# A nanobody against a cytidylate kinase-like protein

The target, a cytidylate kinase-like family protein from a Verrucomicrobiota bacterium: MFTEPVDFLKNYLRAVSHSGTRPGNPPMPAVAISRESGAGALTIATLVAKELDVKCSGDPSRSWTVLDQNLVTKILEDHSLSKRIGEFMPEDRRFPLSESFEFLLGLHPRSGMLREFAKHTIRKLAMTGNVILVGRGAAIITAQLPYVLRVRLVAPFDFRVRNFARSHGITEENAVRIVRANDAARRRYVRAYLNVDVTEPSHYDLVINTGSNGFERVARIICAAVEDLVWRERGQNLAAASD

The starting nanobody, numbered sequentially rather than by an antibody scheme: QVQLVESGGGLVQAGDSLRLSCAASGRSFSILSRAWFRQAPGKEREFVAAIRLTGGFSYYADSVRGRFTISKDNAKNTVNLRMNSLKSEDTAIYYCAAGLANNKKLLKKSGFKQYWGQGTQVTVSS

Backbone model:
């Protein structure tokens, strides 16, 4: 019996907004990860967060958090449900309180407003900085934010099946079915809610083959790209100010 | 997938000490922090202690500060809670939790934990 707060987004923003603005510090970047099933995304995100935390050892307020797809979904559902009576059904229409975010997006007469609200929420999560968002279209949704590194992790199918089977303690035969089902479901989700192909490389700053590189090397590549992104944005801000 | 198993609960007298352990197992181990929460009958689950796995910073609820110590074992994947000077109000089911939230304030929030154990009962008789 775990009762969750009514508004996870509000609670998250309060928790992180006190962690850490210091005058003169560089912007707090974010990472958004899209992935094929079995490519090692959660392991890599954890390694990235650990490495970036080590680099911030003098300022624990800049610690890195991973929001996996389940927590992002929970935040979106709680936030969307908390708003539906006043903003998504303003007149005589009512929407059942028990319905999931995905049902609301598909069947509610104002589903376009729910999609834009969800996109805004994911952008706000990314803007908190020092966060790694995994899944839920975050890499596509954050495309217009200058400080978000957008990464897609891929690997050969055989590698992804073996990695999935090993990490879940199941046979490779069963893993084949699950890996295929997960990738199909993720493609359907992004197509339905964002009207794009999640596999299109031009959505991302980096597409990395985790099968040929090993997870530690991939994490180092991502960390280096995060640091480079901070320098690029700082340089753009200095140039704008001198104009 | 990570599985968390608590052990070490039991019945003790007020003033006694008790040590809880939480073993984490699984094929893939993507966790940034570990925590203990507790729930007394009729009450909401409350934060007890948390530890970051990188850097080793520990955080405590005010009600247990100075009496409880969270530590990570040299054996990988085990986190302990040593509870000294136990009081009757410490009676609860103690849950081990693990998560990917690493911010100081989020470490204390039950809603930001990805994995939970089944719980172990601690009963402190007066």
């Amino acid at each position: 019996m775990f009762t969750e707060p009514v508004d996870f987004l509000k609670n998250y923003l309060r928790a992180v907004s006190h962690s850490g603005t210091r005058p003169g510090n560089p912007p707090m970047p974010a990472v958004a990860i899209s992935r094929e099933s079995g490519a090692g995304a959660l392991t890599i995100a954890t390694l990235v967060a650990k490495e970036l935390d080590v680099k911030c050892s003098g300022d624990p307020s800049r610690s890195w958090t991973v929001l996996d797809q389940n927590l992002v979904t929970k935040i979106l559902e709680d936030h969307s449900l908390s708003k539906r009576i006043g903003e998504f059904m303003p007149e005589d229409r009512r929407f059942p309180l028990s319905e999931s975010f995905e049902f609301l997006l598909g069947l509610h007469p104002r589903s376009g407003m729910l999609r834009e609200f969800a996109k805004h929420t994911i952008r706000k999560l990314a803007m908190t900085g020092n966060v790694i968002l995994v899944g839920r279209g975050a890499a596509i949704i954050t495309a217009q934010l200058p400080y978000v590194l957008r990464v897609r992790l891929v690997a050969p199918f055989d590698f992804r099946v073996r990695n999935f089977a090993r990490s879940h303690g199941i046979t490779e035969e069963n893993a084949v079915r699950i890996v295929r089902a997960n990738d199909a479901a993720r493609r359907r989700y992004v197509r339905a809610y964002l009207n794009v192909d999640v596999t299109e490389p031009s959505h991302y700053d980096l597409v990395i083959n985790t099968g040929s590189n090993g997870f530690e090397r991939v994490a180092r590549i991502i960390c280096a790209a995060v640091e480079d992104l901070v320098w690029r944005e700082r340089g753009q801000n200095l140039a704008a100010a001198s104009d | 997938q990570v599985q968390l198993v608590e052990s070490g609960g039991g019945l003790v007298q007020a003033g006694d000490s008790l040590r809880l352990s939480c073993a984490a197992s699984g094929r893939s181990f993507s966790i940034l922090s570990r925590a203990w929460f507790r729930q007394a009958p009729g009450k909401e689950r409350e934060f007890v202690a948390a530890i970051r796995l990188t850097g080793g910073f520990s955080y405590y609820a005010d009600s247990v500060r100075g009496r409880f110590t969270i530590s990570k074992d040299n054996a990988k994947n085990t986190v302990n809670l040593r509870m000294n000077s136990l009081k009757s109000e410490d009676t609860a089911i103690y849950y081990c939790a693990a998560g990917l939230a690493n911010n100081k304030k989020l470490l204390k929030k039950s809603g930001f934990k990805q994995y939970w154990g089944q719980g172990t009962q601690v009963t402190v008789s007066s």

The site combines helical surfaces around the target's Phe8–Val16, Leu42–Asp53 and Leu71 with a loop leading into a strand at Thr65 and Val66. The nanobody's CDR1 lies against the middle helix, while CDR3 hydrogen-bonds to the strand and reaches the other two helices. All structures and effects on binding here are computed predictions, not measurements. Each step modifies the reference, the best design so far.

## Ala101Gln/Leu106Lys

Predicted affinity falls sharply, and no reliable pose emerges. The binder's Ala101 only grazes the target's Thr65 and Val66, while Leu106 rests on its Tyr12 and Ala15. Lysine may suit that nonpolar patch poorly, or glutamine may crowd the strand.

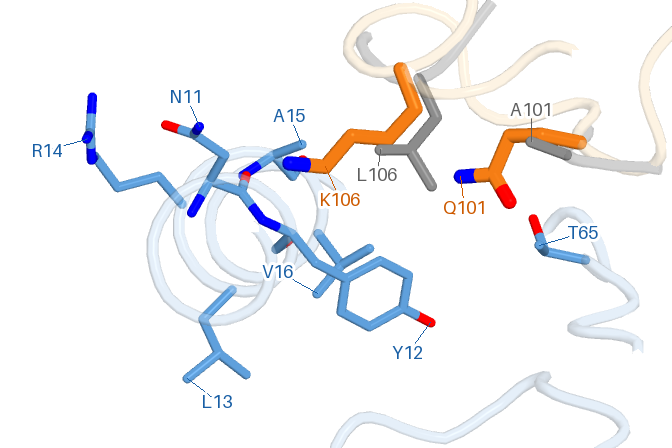
Leu106Lys and Ala101Gln laid onto the earlier pose near target Tyr12, Ala15 and Thr65, with old side chains gray, new ones orange and target residues blue. Only one of the repeated predictions is pictured each time, with dashes for its possible hydrogen bonds; the text goes by what most predictions agree on, which may be fewer bonds.

## Phe29Tyr/Thr54Ala/Lys105Leu

Predicted affinity rises, making this the reference. Phe29 had no stable contact, but Tyr29 lies against the target's Thr43 and Leu47 and bonds through its backbone to Thr46. Ala54 meets the target's Asp53, and position 105 moves from target Ala15 to Tyr12, plausibly a good partner for leucine. The pose also shifts, bringing the binder's Phe112 onto target Lys74 and Ile75, so credit is hard to assign.

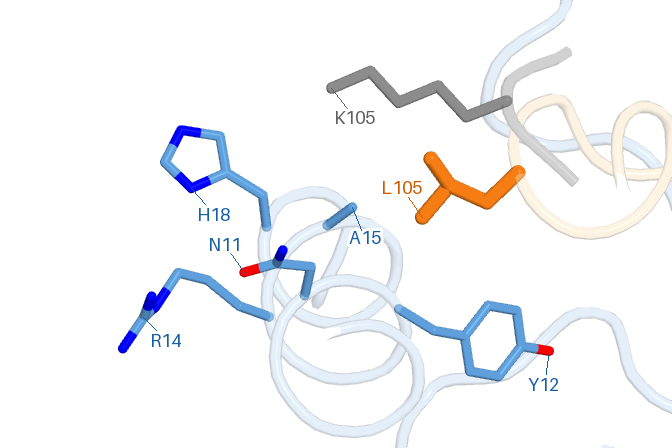
Lys105Leu beside target Asn11, Tyr12 and Ala15.

## Ser28Thr/Leu32Asn/Phe57Leu

These swaps are predicted to be very harmful, leaving no dependable pose. The binder's Ser28 is peripheral, but Leu32 nestles among the target's Thr46, Ala49, Lys50 and Val66, and Phe57 covers its Ser57 and Pro60. Putting a polar amide into Leu32's largely nonpolar niche is a likely cost, as is losing the ring at 57.

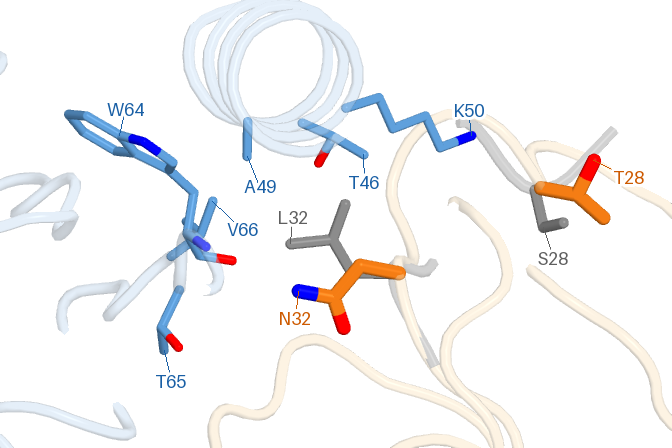
Leu32Asn and Ser28Thr laid onto the earlier pose near target Thr46, Ala49, Lys50 and Val66.

## Phe57Ser/Leu100Arg

Predicted affinity drops steeply, and the placement becomes uncertain. Serine offers little to replace Phe57's contact with the target's Pro60. The binder's Leu100 sits against target Leu42 and Val66, where a long, charged arginine would probably be hard to accommodate.

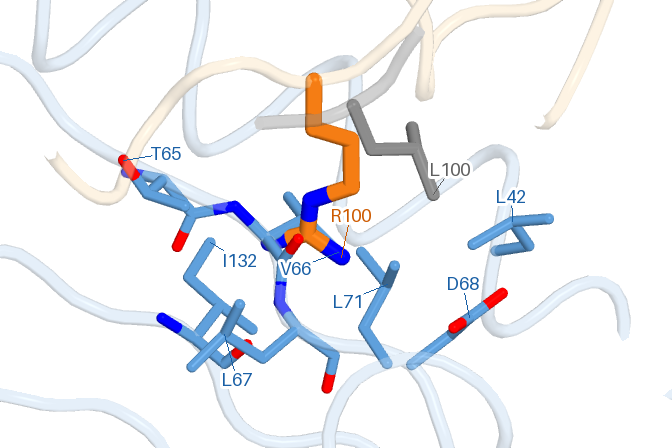
Leu100Arg laid onto the earlier pose near target Leu42, Val66 and Asp68.

## Phe57Leu/Phe112Asn

A large fall in predicted affinity follows, without a trustworthy pose. The binder gives up two aromatic rings: Phe57 on the target's Ser57 and Pro60, and Phe112 on its Leu71, Lys74 and Ile75. Asparagine seems too small and polar for the latter surface, though either swap could be responsible.

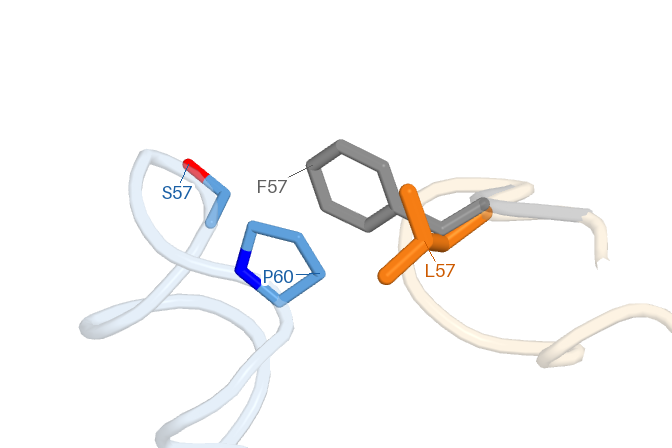
Phe57Leu laid onto the earlier pose beside target Ser57 and Pro60.

## Leu32Ile/Arg52Ser

The pair is predicted to be strongly harmful, and the pose is unresolved. Isoleucine keeps position 32 hydrophobic but branches nearer the backbone, which may spoil the fit between the target's Ala49 and Val66. The binder's Arg52 touches target Ser63 and hydrogen-bonds to the Pro60 backbone, a reach serine probably cannot match.

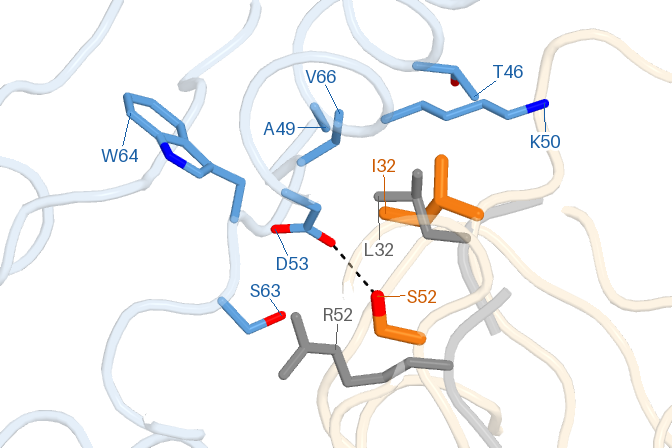
Leu32Ile and Arg52Ser near target Ala49, Asp53, Ser63 and Val66.

## Tyr29Glu/Leu106Asp

Predicted affinity falls a long way, with no convincing pose. In the reference, the binder's Tyr29 lies on target Thr43 and Leu47, and Leu106 on target Phe8 and Tyr12. Both swaps bring carboxylates to uncharged surfaces, where shedding water is presumably costly.

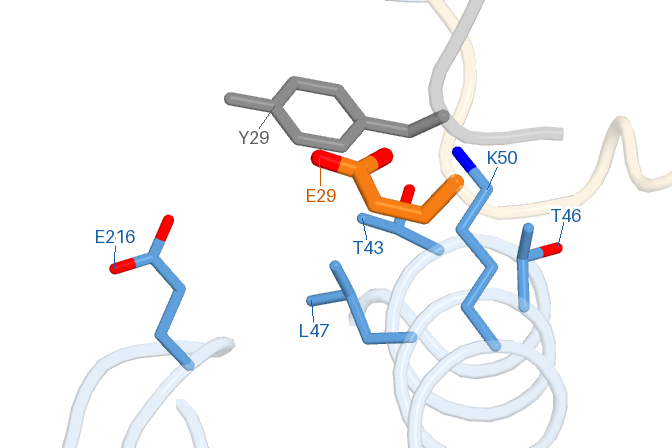
Tyr29Glu laid onto the earlier pose near target Thr43, Thr46 and Leu47.

## Leu32Pro/Tyr59Phe

Here predicted affinity declines severely, and the binder finds no clear placement. Its Tyr59 only brushes the target's Pro60, so that hydroxyl seems the lesser loss. Proline at 32 likely underfills leucine's niche between the target's helix and Val66, and may distort CDR1.

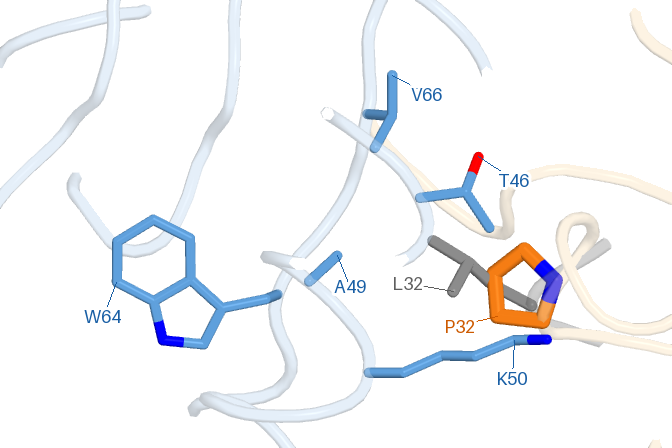
Leu32Pro laid onto the earlier pose near target Thr46, Ala49, Lys50 and Val66.

## Ser30Leu/Leu105Phe

Both swaps together are predicted to be helpful and enter the reference. Ser30 touched only the target's Leu42, and Leu30 adds Thr43. Leu105 touched only its Tyr12, whereas Phe105 spans Phe8, Asn11, Tyr12 and Ala15. Broader nonpolar coverage probably explains the gain. Meanwhile the binder's Tyr29 leaves target Leu47 and moves its backbone bond from Thr46 to Lys50.

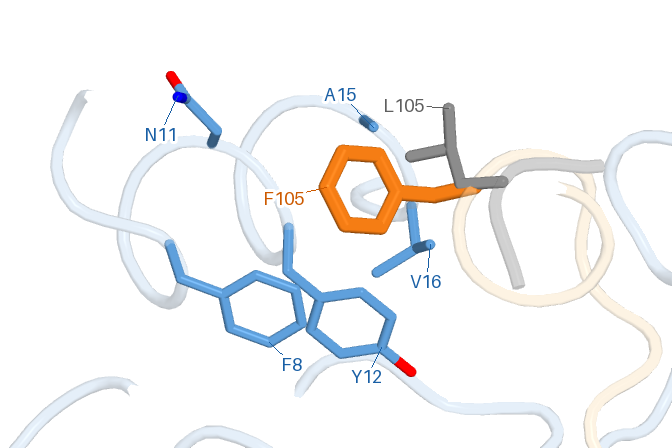
Leu105Phe against target Phe8, Asn11, Tyr12 and Ala15.

## Ile31Trp/Arg52Thr/Phe112Met

Predicted affinity plunges, and no pose is credible. The binder's Arg52 now forms a salt bridge with target Asp53, which threonine cannot supply. Methionine lacks the flat face that Phe112 presents to target Phe8, Leu71, Lys74 and Ile75. Tryptophan adds considerable bulk where Ile31 skims the helix. Any of these could contribute.

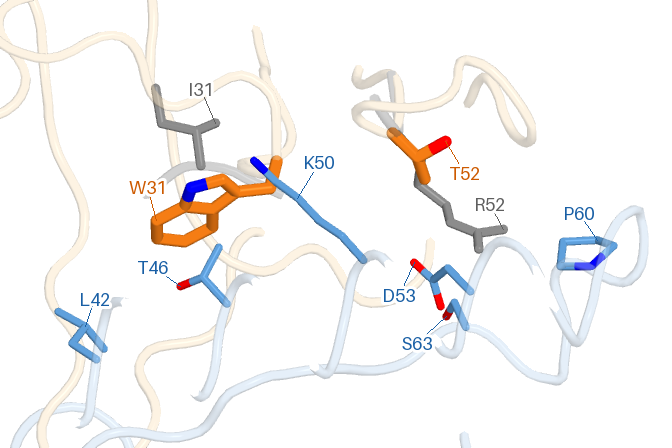
Ile31Trp and Arg52Thr laid onto the earlier pose near target Thr46, Lys50, Asp53 and Ser63.

## Ile31Leu/Gly55Ser

Predicted affinity rises, and this variant becomes the reference. Leu31, like isoleucine, hardly meets the target's Thr46 and Lys50. Ser55 hydrogen-bonds to the target's Asp53, where glycine had no lasting contact. The binder's Arg52 also bonds to target Ser63 and the Pro60 backbone, and Ala54 meets target Lys50. This richer CDR2 network is the likeliest explanation, although neither swap is tested alone.

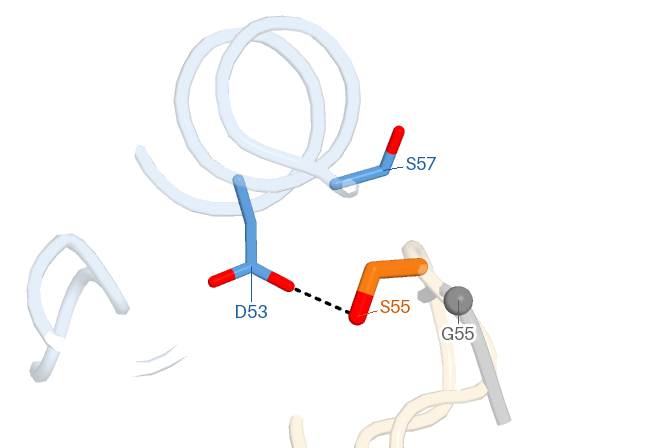
Gly55Ser beside target Asp53 and Ser57.

## Arg52Asn/Phe112Leu

The prediction is for a very harmful change, with the pose in doubt. Asparagine can hydrogen-bond, but lacks the charge and length with which the binder's Arg52 links target Asp53, Pro60 and Ser63. Leucine also offers less surface than Phe112 to the patch around target Leu71.

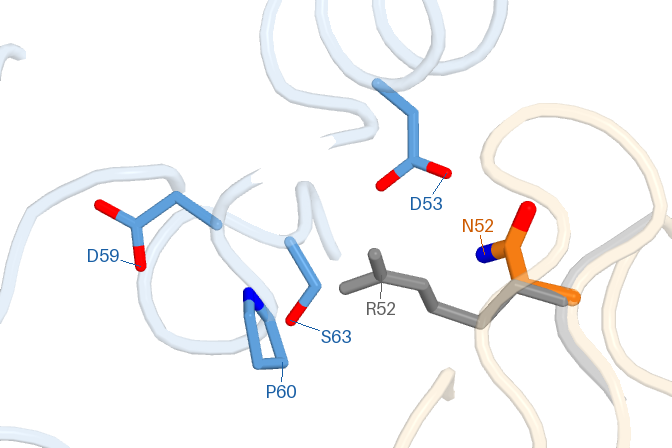
Arg52Asn laid onto the earlier pose near target Asp53, Pro60 and Ser63.

## Phe105Leu/Phe112Leu

Predicted affinity falls markedly. Of the four target residues under Phe105, leucine retains only Tyr12. Leu112 keeps the target's Phe8 and Leu71 but loses Lys74 and Ile75. The binder's Leu100 also leaves target Leu42, and Asn103 loses its bond to target Tyr12. Hydrophobicity alone appears insufficient: the rings cover more ground.

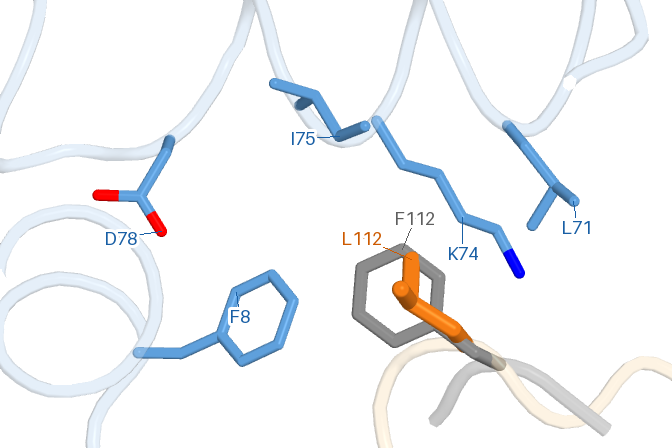
Phe112Leu near target Phe8, Leu71, Lys74 and Ile75.

## Ser33Thr/Arg52Asn

This combination is predicted to be highly harmful and yields no secure pose. The binder's Ser33 has no persistent target contact, so suspicion falls on losing Arg52's salt bridge and hydrogen bonds. An effect of threonine on loop shape remains possible.

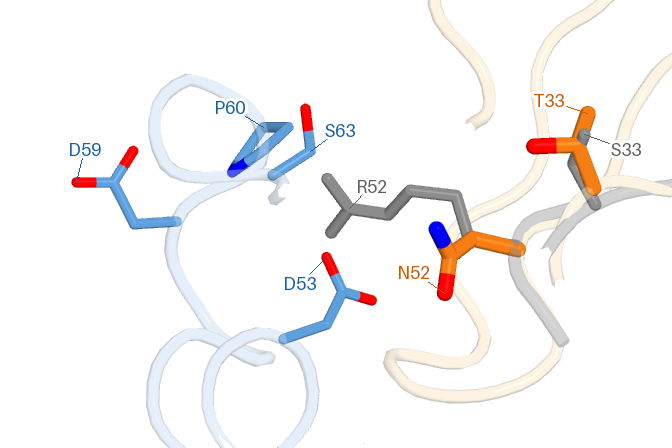
Arg52Asn and Ser33Thr laid onto the earlier pose near target Asp53, Pro60 and Ser63.

## What this target wants

The best design carries Phe29Tyr/Ser30Leu/Ile31Leu/Thr54Ala/Gly55Ser/Lys105Phe. Its interface is confidently modelled, and its predicted affinity is far above that of the start.

Its sequence: QVQLVESGGGLVQAGDSLRLSCAASGRSYLLLSRAWFRQAPGKEREFVAAIRLASGFSYYADSVRGRFTISKDNAKNTVNLRMNSLKSEDTAIYYCAAGLANNKFLLKKSGFKQYWGQGTQVTVSS

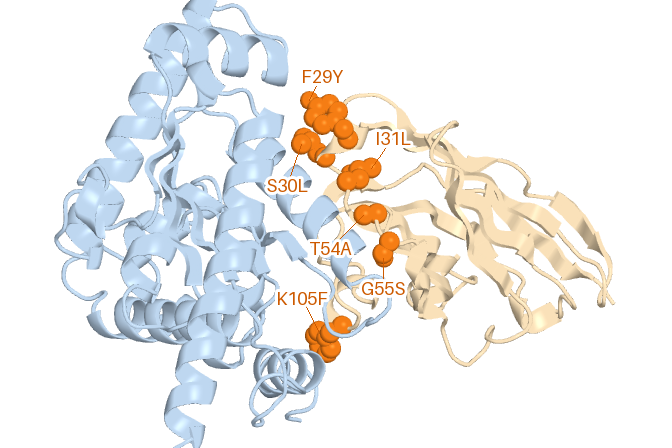
The final complex, with the target pale blue, the binder pale orange and side chains that differ from the start as orange spheres.

Because swaps always come in groups, individual preferences are inferences. The predictions favor aromatic rings at binder position 105, on the target's Phe8–Ala15 helix, and at 112, against its Phe8, Leu71, Lys74 and Ile75. They favor leucines at 30, 32 and 100 around the target's Leu42, Thr46, Ala49 and Val66, another at 106 on its Tyr12, and phenylalanine at 57 over its Pro60.

The favored polar contacts center on the target's Asp53, which engages the binder's Arg52, Ser55 and Asn102. The binder's Asn102 and Asn103, never varied, also hydrogen-bond along the target's Ser63–Thr65 segment.

The predictions argue against charges at binder positions 29, 100 and 106, replacing Leu32 even with isoleucine, shortening Arg52, and trading the rings at 57, 105 and 112 for nonaromatic side chains.